# Tuning an antibody against a DoxX family protein

The target is a DoxX family protein from Hydrotalea, or possibly one domain of it: MTVLYVAAGINHFLQPRIYIKIMPFYFPAKKFLNIAAGIAEITLGIALYFDETRYWAAWIIMAMLTSFFPVHIHMQQLAPFKMGKFTITKQLAFIRTLLQFVLIYWAYTFTR

The starting binder is an antibody Fv, with heavy and light variable domains: VH: QVQLQQSGAELVKPGASVKLSCKASGYTGTSYDINWVRQRPEQGLEWIGWIDLASGVTQYNEKFKGKATLTTDTSSSTAYMQLSRLTSEDSAVYFCARGEGGDYLDYWGQGTLVTVSA VL: DIVMTQSPATLSVTPGDRVSLSCRASQSIYDFLHWYQQKSHESPRLLIKYASQLESGIPSRFSGSGSGSDFTLSINSVEPEDVGVYYCQNDIPNPLTFGAGTKLELK

This is the structural model for those sequences.
Amino acid sequence: MTVLYVAAGINHFLQPRIYIKIMPFYFPAKKFLNIAAGIAEITLGIALYFDETRYWAAWIIMAMLTSFFPVHIHMQQLAPFKMGKFTITKQLAFIRTLLQFVLIYWAYTFTR
Amino acid sequence: QVQLQQSGAELVKPGASVKLSCKASGYTGTSYDINWVRQRPEQGLEWIGWIDLASGVTQYNEKFKGKATLTTDTSSSTAYMQLSRLTSEDSAVYFCARGEGGDYLDYWGQGTLVTVSA
Amino acid sequence: DIVMTQSPATLSVTPGDRVSLSCRASQSIYDFLHWYQQKSHESPRLLIKYASQLESGIPSRFSGSGSGSDFTLSINSVEPEDVGVYYCQNDIPNPLTFGAGTKLELK
């Protein structure tokens, strides 16, 4: 799980325009939110690796993933759309939203 | 080098349909989209929609839903646009264009003139 | 839909002039703004991507600036070959929209 979040967090800095494009119009300061999300994903991914911080990192990750649902709803409304060279269909957007619930449950298992 | 070769000029009657083609060559990457843009006489540019050449997935400008239908032949790297129920308002030059890795349009076809005349 | 407003509609210039073309979006599009040039009887040509990135092969006299909702295309020293219509394009889906264009002509 650590590798997943660190890689995802790094990508916020490598390809920021992709993330800004999928944010709903009502989000303020999209550049700042992208940077904050990147830092949070890296930090929480690392914190999940260590026993001392795993419990709290898991709960914070669950809260963060829950807060991303407006973005996933917007992606579903926007589909089909281009993400770099890839085309995101309504089906792929729906699968990604379902994966969000799986990721929340996976993070929950680290609280135990 | 990427090149977009469009089909020749069309002269059609009101109420008819026409099918325009756009053949991509010189770069055959696994996934990219062809955008269609209309330019009426003495007017600016209007985005019609795009089609992914690999998958056939389409997105349309709401204004052109029901007027334009985008299709593809992936084996020949060719995109098609069918315009239906043509009126004199549809007389225009129609461009195809693509962008590499973005939504900007850096390769444009030469345009296809469609003239709708009784 | 995001409306792109270009001004002026027509700009008459003398070769050597420095000119600026304005493009305003109806809401913030950050730097998702591209500029095109269309010469008479030709297809549009991409000049600038992401507000300020000069496309390969475009003369350095062209530059772009702005972010959010206000954007400017500048031509440092206009040449006779620069006559044509200039369009800005918003790249926030959906739909992609163009401005009405600014016609650049010689006096």

Numbering runs sequentially along each chain, without an antibody scheme, and antibody residues are always marked heavy or light. Every structure and effect on binding here comes from computation, not measurement.

The site is rich in positive charge and has two parts. The first is helical, with target Arg17, Ile20, Lys21, Lys30 and Lys31. Light Tyr30, light Phe32 and light Tyr50 lie against it, while light Asp31 forms a salt bridge with target Arg17, and light Asp91 and heavy Asp103 both pair with target Lys21.

The second part, from target Leu78 to Thr89, is mostly strand and loop. Heavy Trp50 rests across it, joined by heavy Asp52, heavy Val57 and heavy Gln59, and heavy Asp33 pairs with target Lys82.

Each step applies several mutations to the incumbent, the best design so far, so individual contributions can only be inferred.

## Step 1

Heavy D103L + light Y30L + light Y50F gives a poorer predicted binder than the start, which stays the incumbent. Heavy Leu103 touches target Lys21 but cannot form a salt bridge. Light Leu30 keeps contact with target Lys30, yet loses the tyrosine's hydrogen bond to that backbone and its reach to target Ile20 and Lys31. Light Phe50 still meets target Arg17, making the leucines the likelier culprits.

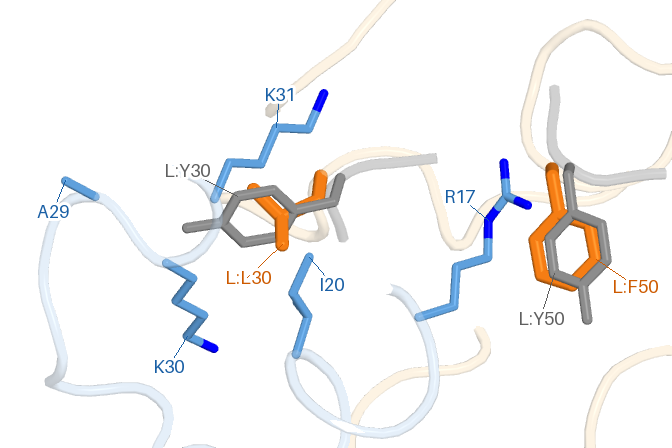
Light Y30L and light Y50F near target Arg17, Ile20, Lys30 and Lys31, with old side chains gray, new ones orange and target residues blue. In every panel, a dashed line is a polar contact in that particular model; the description keeps to bonds found in a majority of the models.

## Step 2

Heavy Y27H + light F32R + light D91T is computed to be strongly unfavorable and is dropped. The variant cannot be placed reliably, so its contacts are unknown. Plausibly, it is costly to put a positive charge where light Phe32 met target Arg17, Ile20 and Lys21 while also removing an acid paired with that lysine.

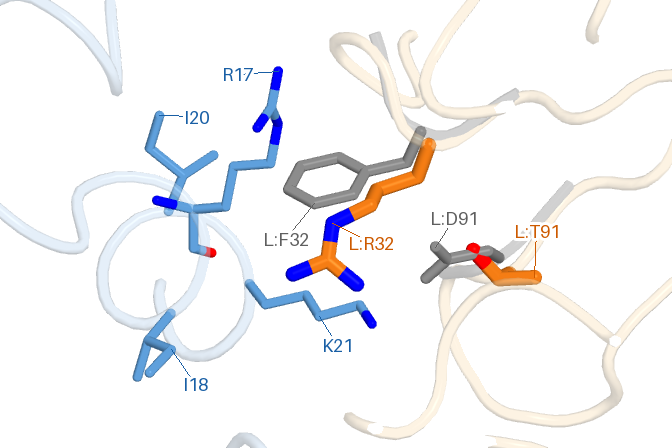
Light F32R and light D91T, laid onto the earlier pose, near target Arg17, Ile20 and Lys21.

## Step 3

With heavy E100S + light D31W + light N94D, the antibody is a poorer predicted binder, and the incumbent stands. Light Trp31 lies against target Pro16, Ile20 and Lys31 but gives up the salt bridge to target Arg17. The other two new residues make no lasting contact. Added surface apparently does not repay the lost charge pair.

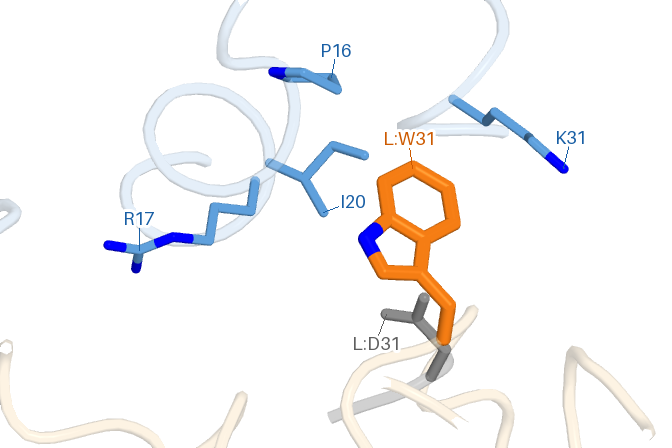
Light D31W beside target Pro16, Arg17, Ile20 and Lys31.

## Step 4

Light F32L + light Y50W + light I92M is computed to be favorable and becomes the incumbent. Light Leu32 keeps contact with target Arg17 and Lys21 but lets go of Ile20, and light Met92 grazes target Lys30. Light Trp50 offers target Arg17 a broader ring, which may suit arginine's flat, charged end. The gain comes even though heavy Asp33 loses its salt bridge to target Lys82, which now pairs with heavy Asp52.

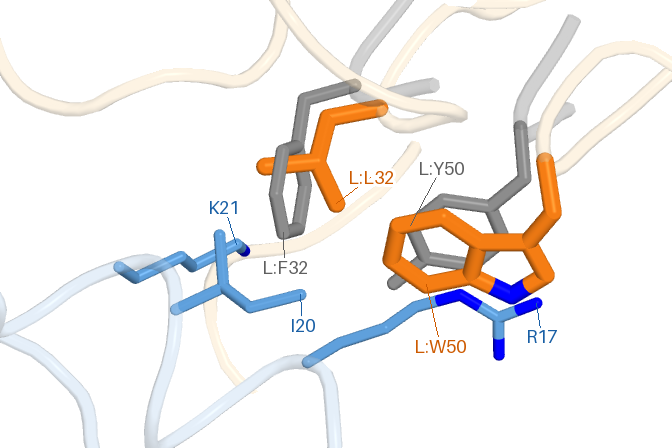
Light F32L and light Y50W with target Arg17, Ile20 and Lys21.

## Step 5

Heavy W50F + heavy D52T + heavy D103Y makes a far poorer predicted binder and is discarded. No trustworthy complex emerges, leaving only the old contacts as clues. The mutations shrink the ring spanning target Pro80, Phe81, Lys82 and Thr87 and remove acids paired with target Lys82 and Lys21, probably weakening both parts of the interface.

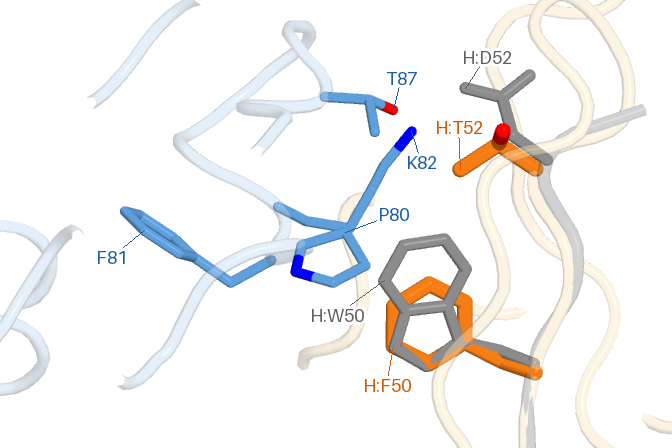
Heavy W50F and heavy D52T, laid onto the earlier pose, near target Pro80, Phe81, Lys82 and Thr87.

## Step 6

The computed effect of heavy T30I + heavy G102F + light L32N is strongly unfavorable, so the incumbent stays. Heavy Phe102 gains contact with target Phe81 and a backbone hydrogen bond to target Lys21, and heavy Asp33 regains its salt bridge. However, heavy Asp103 loses its own, heavy Trp50 leaves target Thr87, and light Asn32 only skims target Arg17 and Lys21. Bulk in place of glycine may unsettle the neighbors.

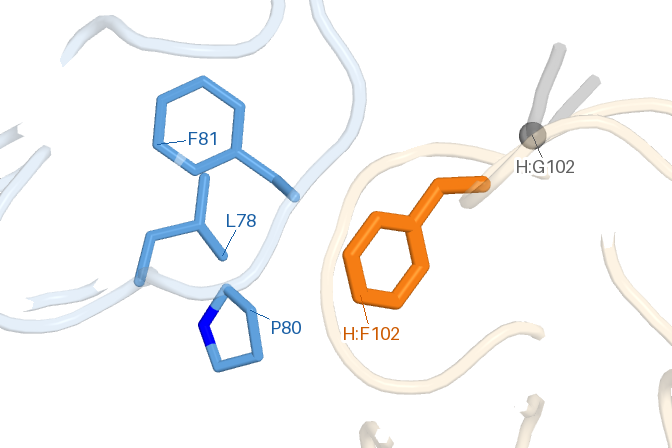
Heavy G102F near target Leu78, Pro80 and Phe81, with the old binder laid onto the new pose.

## Step 7

Heavy G29F + light L32F + light N94L yields a poorer predicted binder and is set aside. The restored light Phe32 touches target Arg17 and Ile20, but both it and light Pro93 lose contact with target Lys21. The other new residues form no steady contacts, hinting that leucine suits light position 32 better in this background.

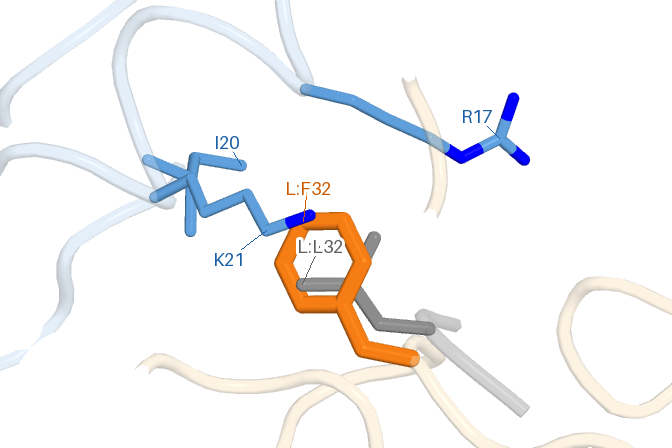
Light L32F beside target Arg17, Ile20 and Lys21.

## Step 8

Heavy D33Y + heavy W50Y + heavy D103W is computed to be highly unfavorable and is not kept. How this variant would sit is uncertain. Bulky rings replace acids facing target Lys82 and Lys21, and the central tryptophan shrinks, so both charge and fit may suffer.

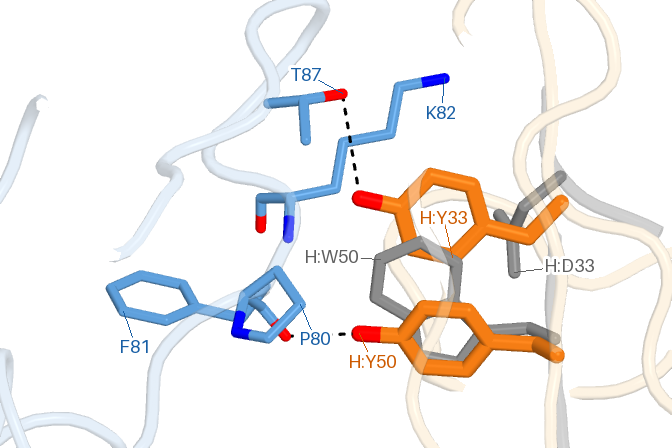
Heavy W50Y and heavy D33Y with target Pro80, Phe81, Lys82 and Thr87.

## Step 9

Heavy S31G + heavy G101N + light D91S is computed to be roughly neutral, and the incumbent remains. Light Ser91 loses the salt bridge to target Lys21. Meanwhile, heavy Gly31 and heavy Asn101 make backbone hydrogen bonds to target Lys82 and Lys21, respectively, and the asparagine rests on target Gly84. Gains and loss may cancel.

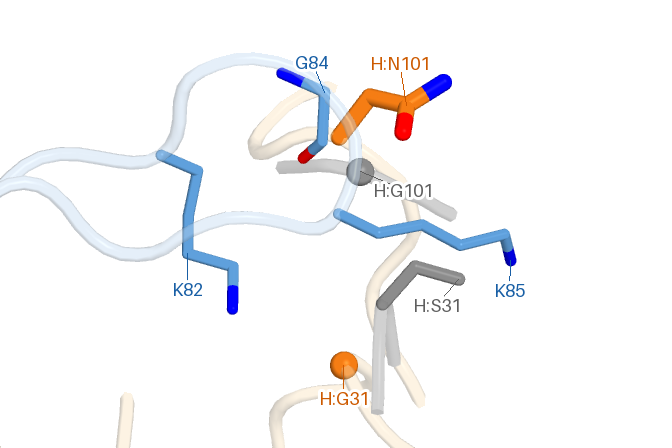
Heavy G101N and heavy S31G near target Lys82, Gly84 and Lys85.

## Step 10

Heavy T30P + heavy Q59L + light D91N produces a poorer predicted binder and is dropped. Heavy Leu59 cannot make glutamine's hydrogen bond to the backbone of target Pro80, and light Asn91 lacks the charge to pair with target Lys21. Heavy Pro30 merely brushes target Lys85, as threonine did, so nothing evident offsets the losses.

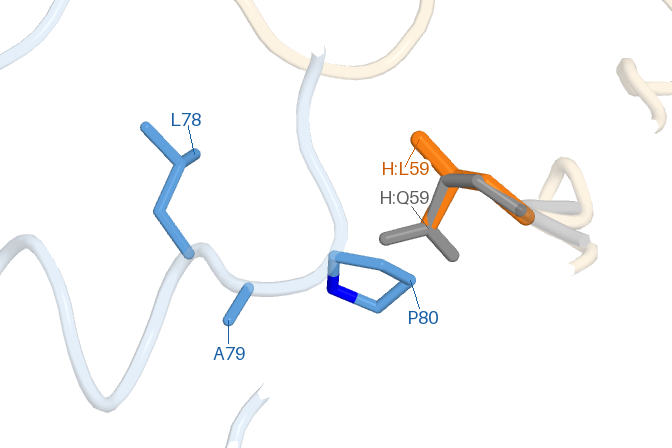
Heavy Q59L beside target Leu78, Ala79 and Pro80.

## Step 11

Heavy G29H + heavy S31G + heavy E100V produces a better predicted binder, the new incumbent. The mutated residues' contacts explain little: only heavy Gly31 reaches the target, lightly, at Gly84 and Lys85. Its neighbor, heavy Tyr32, gains a backbone hydrogen bond to target Lys82. A similar bond accompanies heavy S31G in step 9, so glycine's flexibility may help this loop settle.

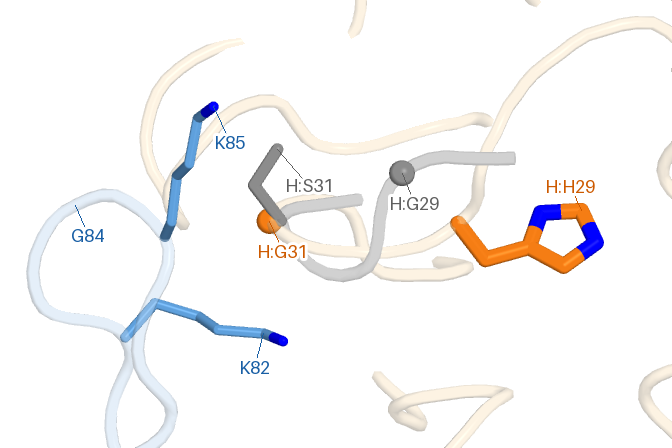
Heavy S31G and heavy G29H near target Lys82, Gly84 and Lys85.

## Step 12

Heavy T30S + heavy D52E + light L32R is computed to be strongly unfavorable and is rejected. Light Arg32 hydrogen bonds to the backbone of target Arg17 but brings positive charge close to target Lys21, a likely penalty. Heavy Glu52 keeps the aspartate's bonds, though its length may displace neighbors: heavy Trp50 loses target Phe81, and heavy Val57 loses target Thr87. The heavy Tyr32 bond also goes, and new bonds from heavy Asp33 and heavy Gly101 do not compensate.

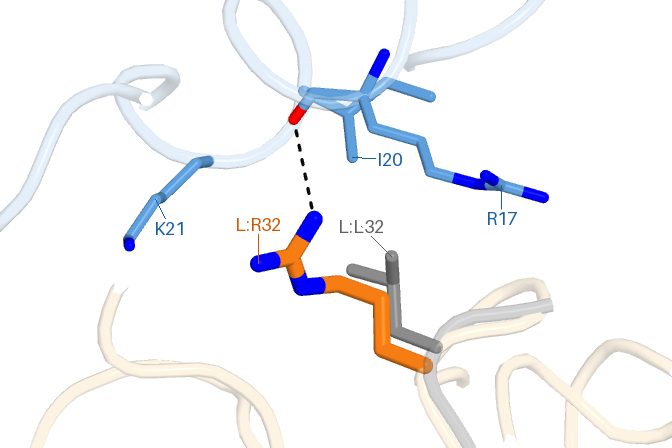
Light L32R beside target Arg17, Ile20 and Lys21.

## Step 13

After heavy Y32F + light D91T + light L96W, the design is a poorer predicted binder, so the incumbent holds. Heavy Phe32 loses the backbone hydrogen bond to target Lys82, and light Thr91 loses the salt bridge to target Lys21. Either could matter, and light Trp96 adds no stable contact.

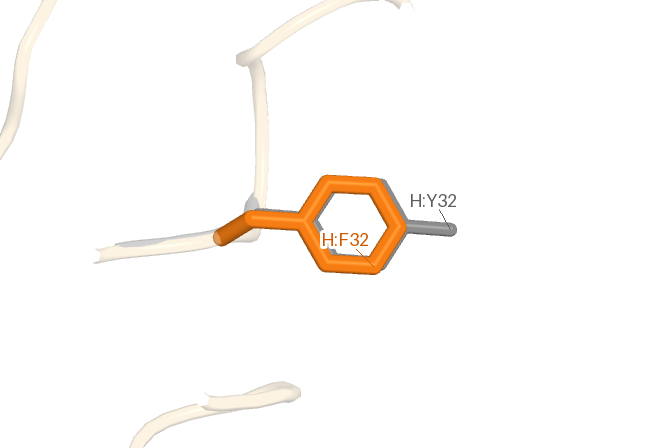
Heavy Y32F, with no target residue close enough to draw.

## Step 14

Heavy D52L + heavy D103E + light D31G gives a much poorer predicted binder and is discarded. Salt bridges to target Lys82, Lys21 and Arg17 all vanish, the likeliest explanation. Even glutamate, with its charge intact, only grazes target Lys21. Heavy Leu52 touches target Thr87 without hydrogen bonding, and heavy Tyr32, heavy Trp50 and heavy Val57 lose contacts too.

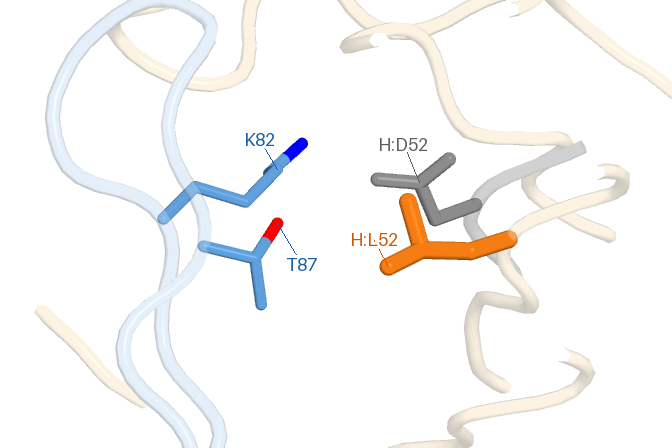
Heavy D52L with target Lys82 and Thr87.

## Step 15

Heavy G101D + light S52T + light N94M is computed to be favorable and is carried forward. Heavy Asp101 settles against target Gly84, which glycine only brushed. Its charge may suit this basic surface, although it forms no salt bridge. Light Met94 adds a nonpolar contact with target Leu78, while light Thr52 stays out of contact. The interface seems to grow without sacrificing anything.

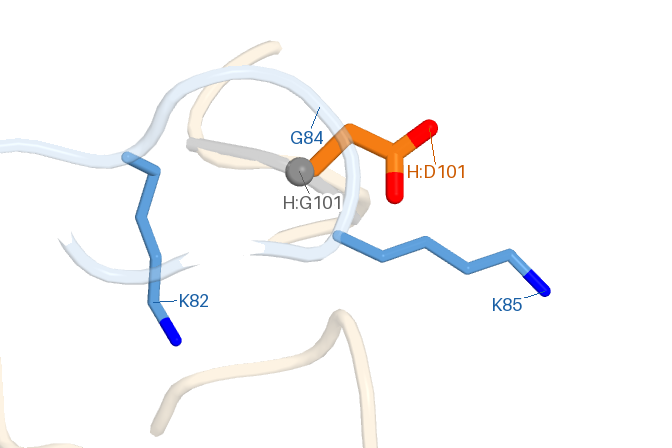
Heavy G101D near target Lys82, Gly84 and Lys85.

## Step 16

Light D31N + light L32M + light P93S makes a far poorer predicted binder and is not kept. Light Asn31 loses the salt bridge to target Arg17, and light Ser93 loses proline's contacts with target Lys21 and Leu78. These losses appear to outweigh light Met32 reaching target Ile20 and a new backbone hydrogen bond from light Asp91 to target Lys21.

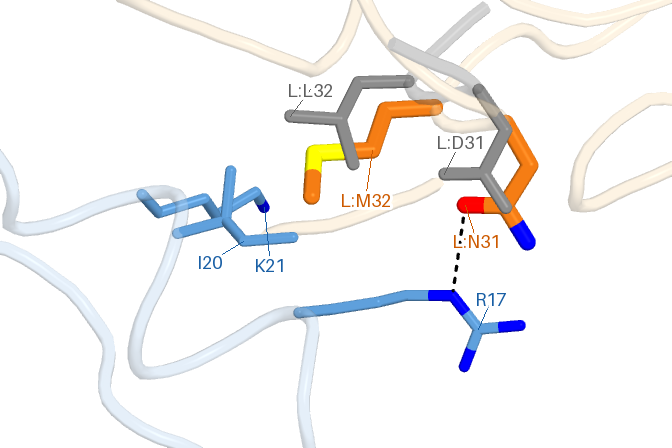
Light L32M and light D31N with target Arg17, Ile20 and Lys21.

## The final design

The best design is the incumbent from step 15, a far better predicted binder than the start. It combines the mutations of steps 4, 11 and 15.

Its sequence is: VH: QVQLQQSGAELVKPGASVKLSCKASGYTHTGYDINWVRQRPEQGLEWIGWIDLASGVTQYNEKFKGKATLTTDTSSSTAYMQLSRLTSEDSAVYFCARGVDGDYLDYWGQGTLVTVSA VL: DIVMTQSPATLSVTPGDRVSLSCRASQSIYDLLHWYQQKSHESPRLLIKWATQLESGIPSRFSGSGSGSDFTLSINSVEPEDVGVYYCQNDMPMPLTFGAGTKLELK

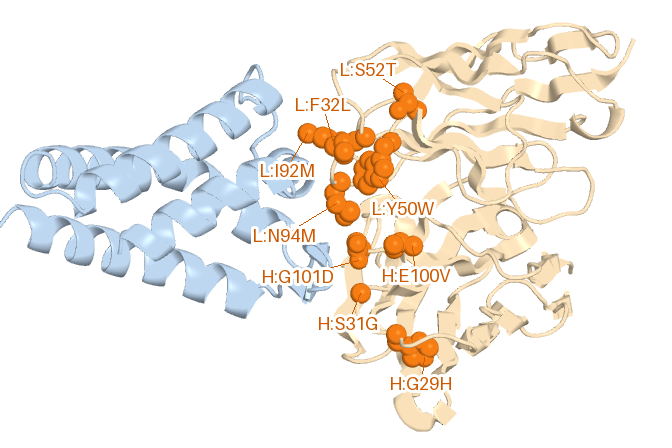
The final complex, with the target pale blue, the binder pale orange and side chains that differ from the start as orange spheres.

## What this target wants

No mutation is tested alone, so these preferences are patterns across steps.

The predictions favor aspartates facing the target's positive charges: light Asp31 for target Arg17, heavy Asp52 for target Lys82, and heavy Asp103 and light Asp91 for target Lys21. Of these, only light Asp91 is ever replaced without a net predicted cost, and then alongside new contacts.

They also favor aromatic cover, with heavy Trp50 over target Pro80 to Lys82, light Tyr30 against target Ile20, Lys30 and Lys31, and light Trp50 on target Arg17. Light position 32 does best with compact, nonpolar leucine. Around this core, the preferred choices are flexible heavy Gly31, hydrogen-bonding heavy Gln59, heavy Asp101 against target Gly84, and nonpolar light Pro93 and light Met94 against target Leu78.

The predictions argue against arginine or asparagine at light position 32, smaller rings at heavy position 50, and probably bulk at heavy position 102. Above all, they disfavor trading a paired aspartate for hydrophobic surface, and even glutamate looks like an unsafe substitute.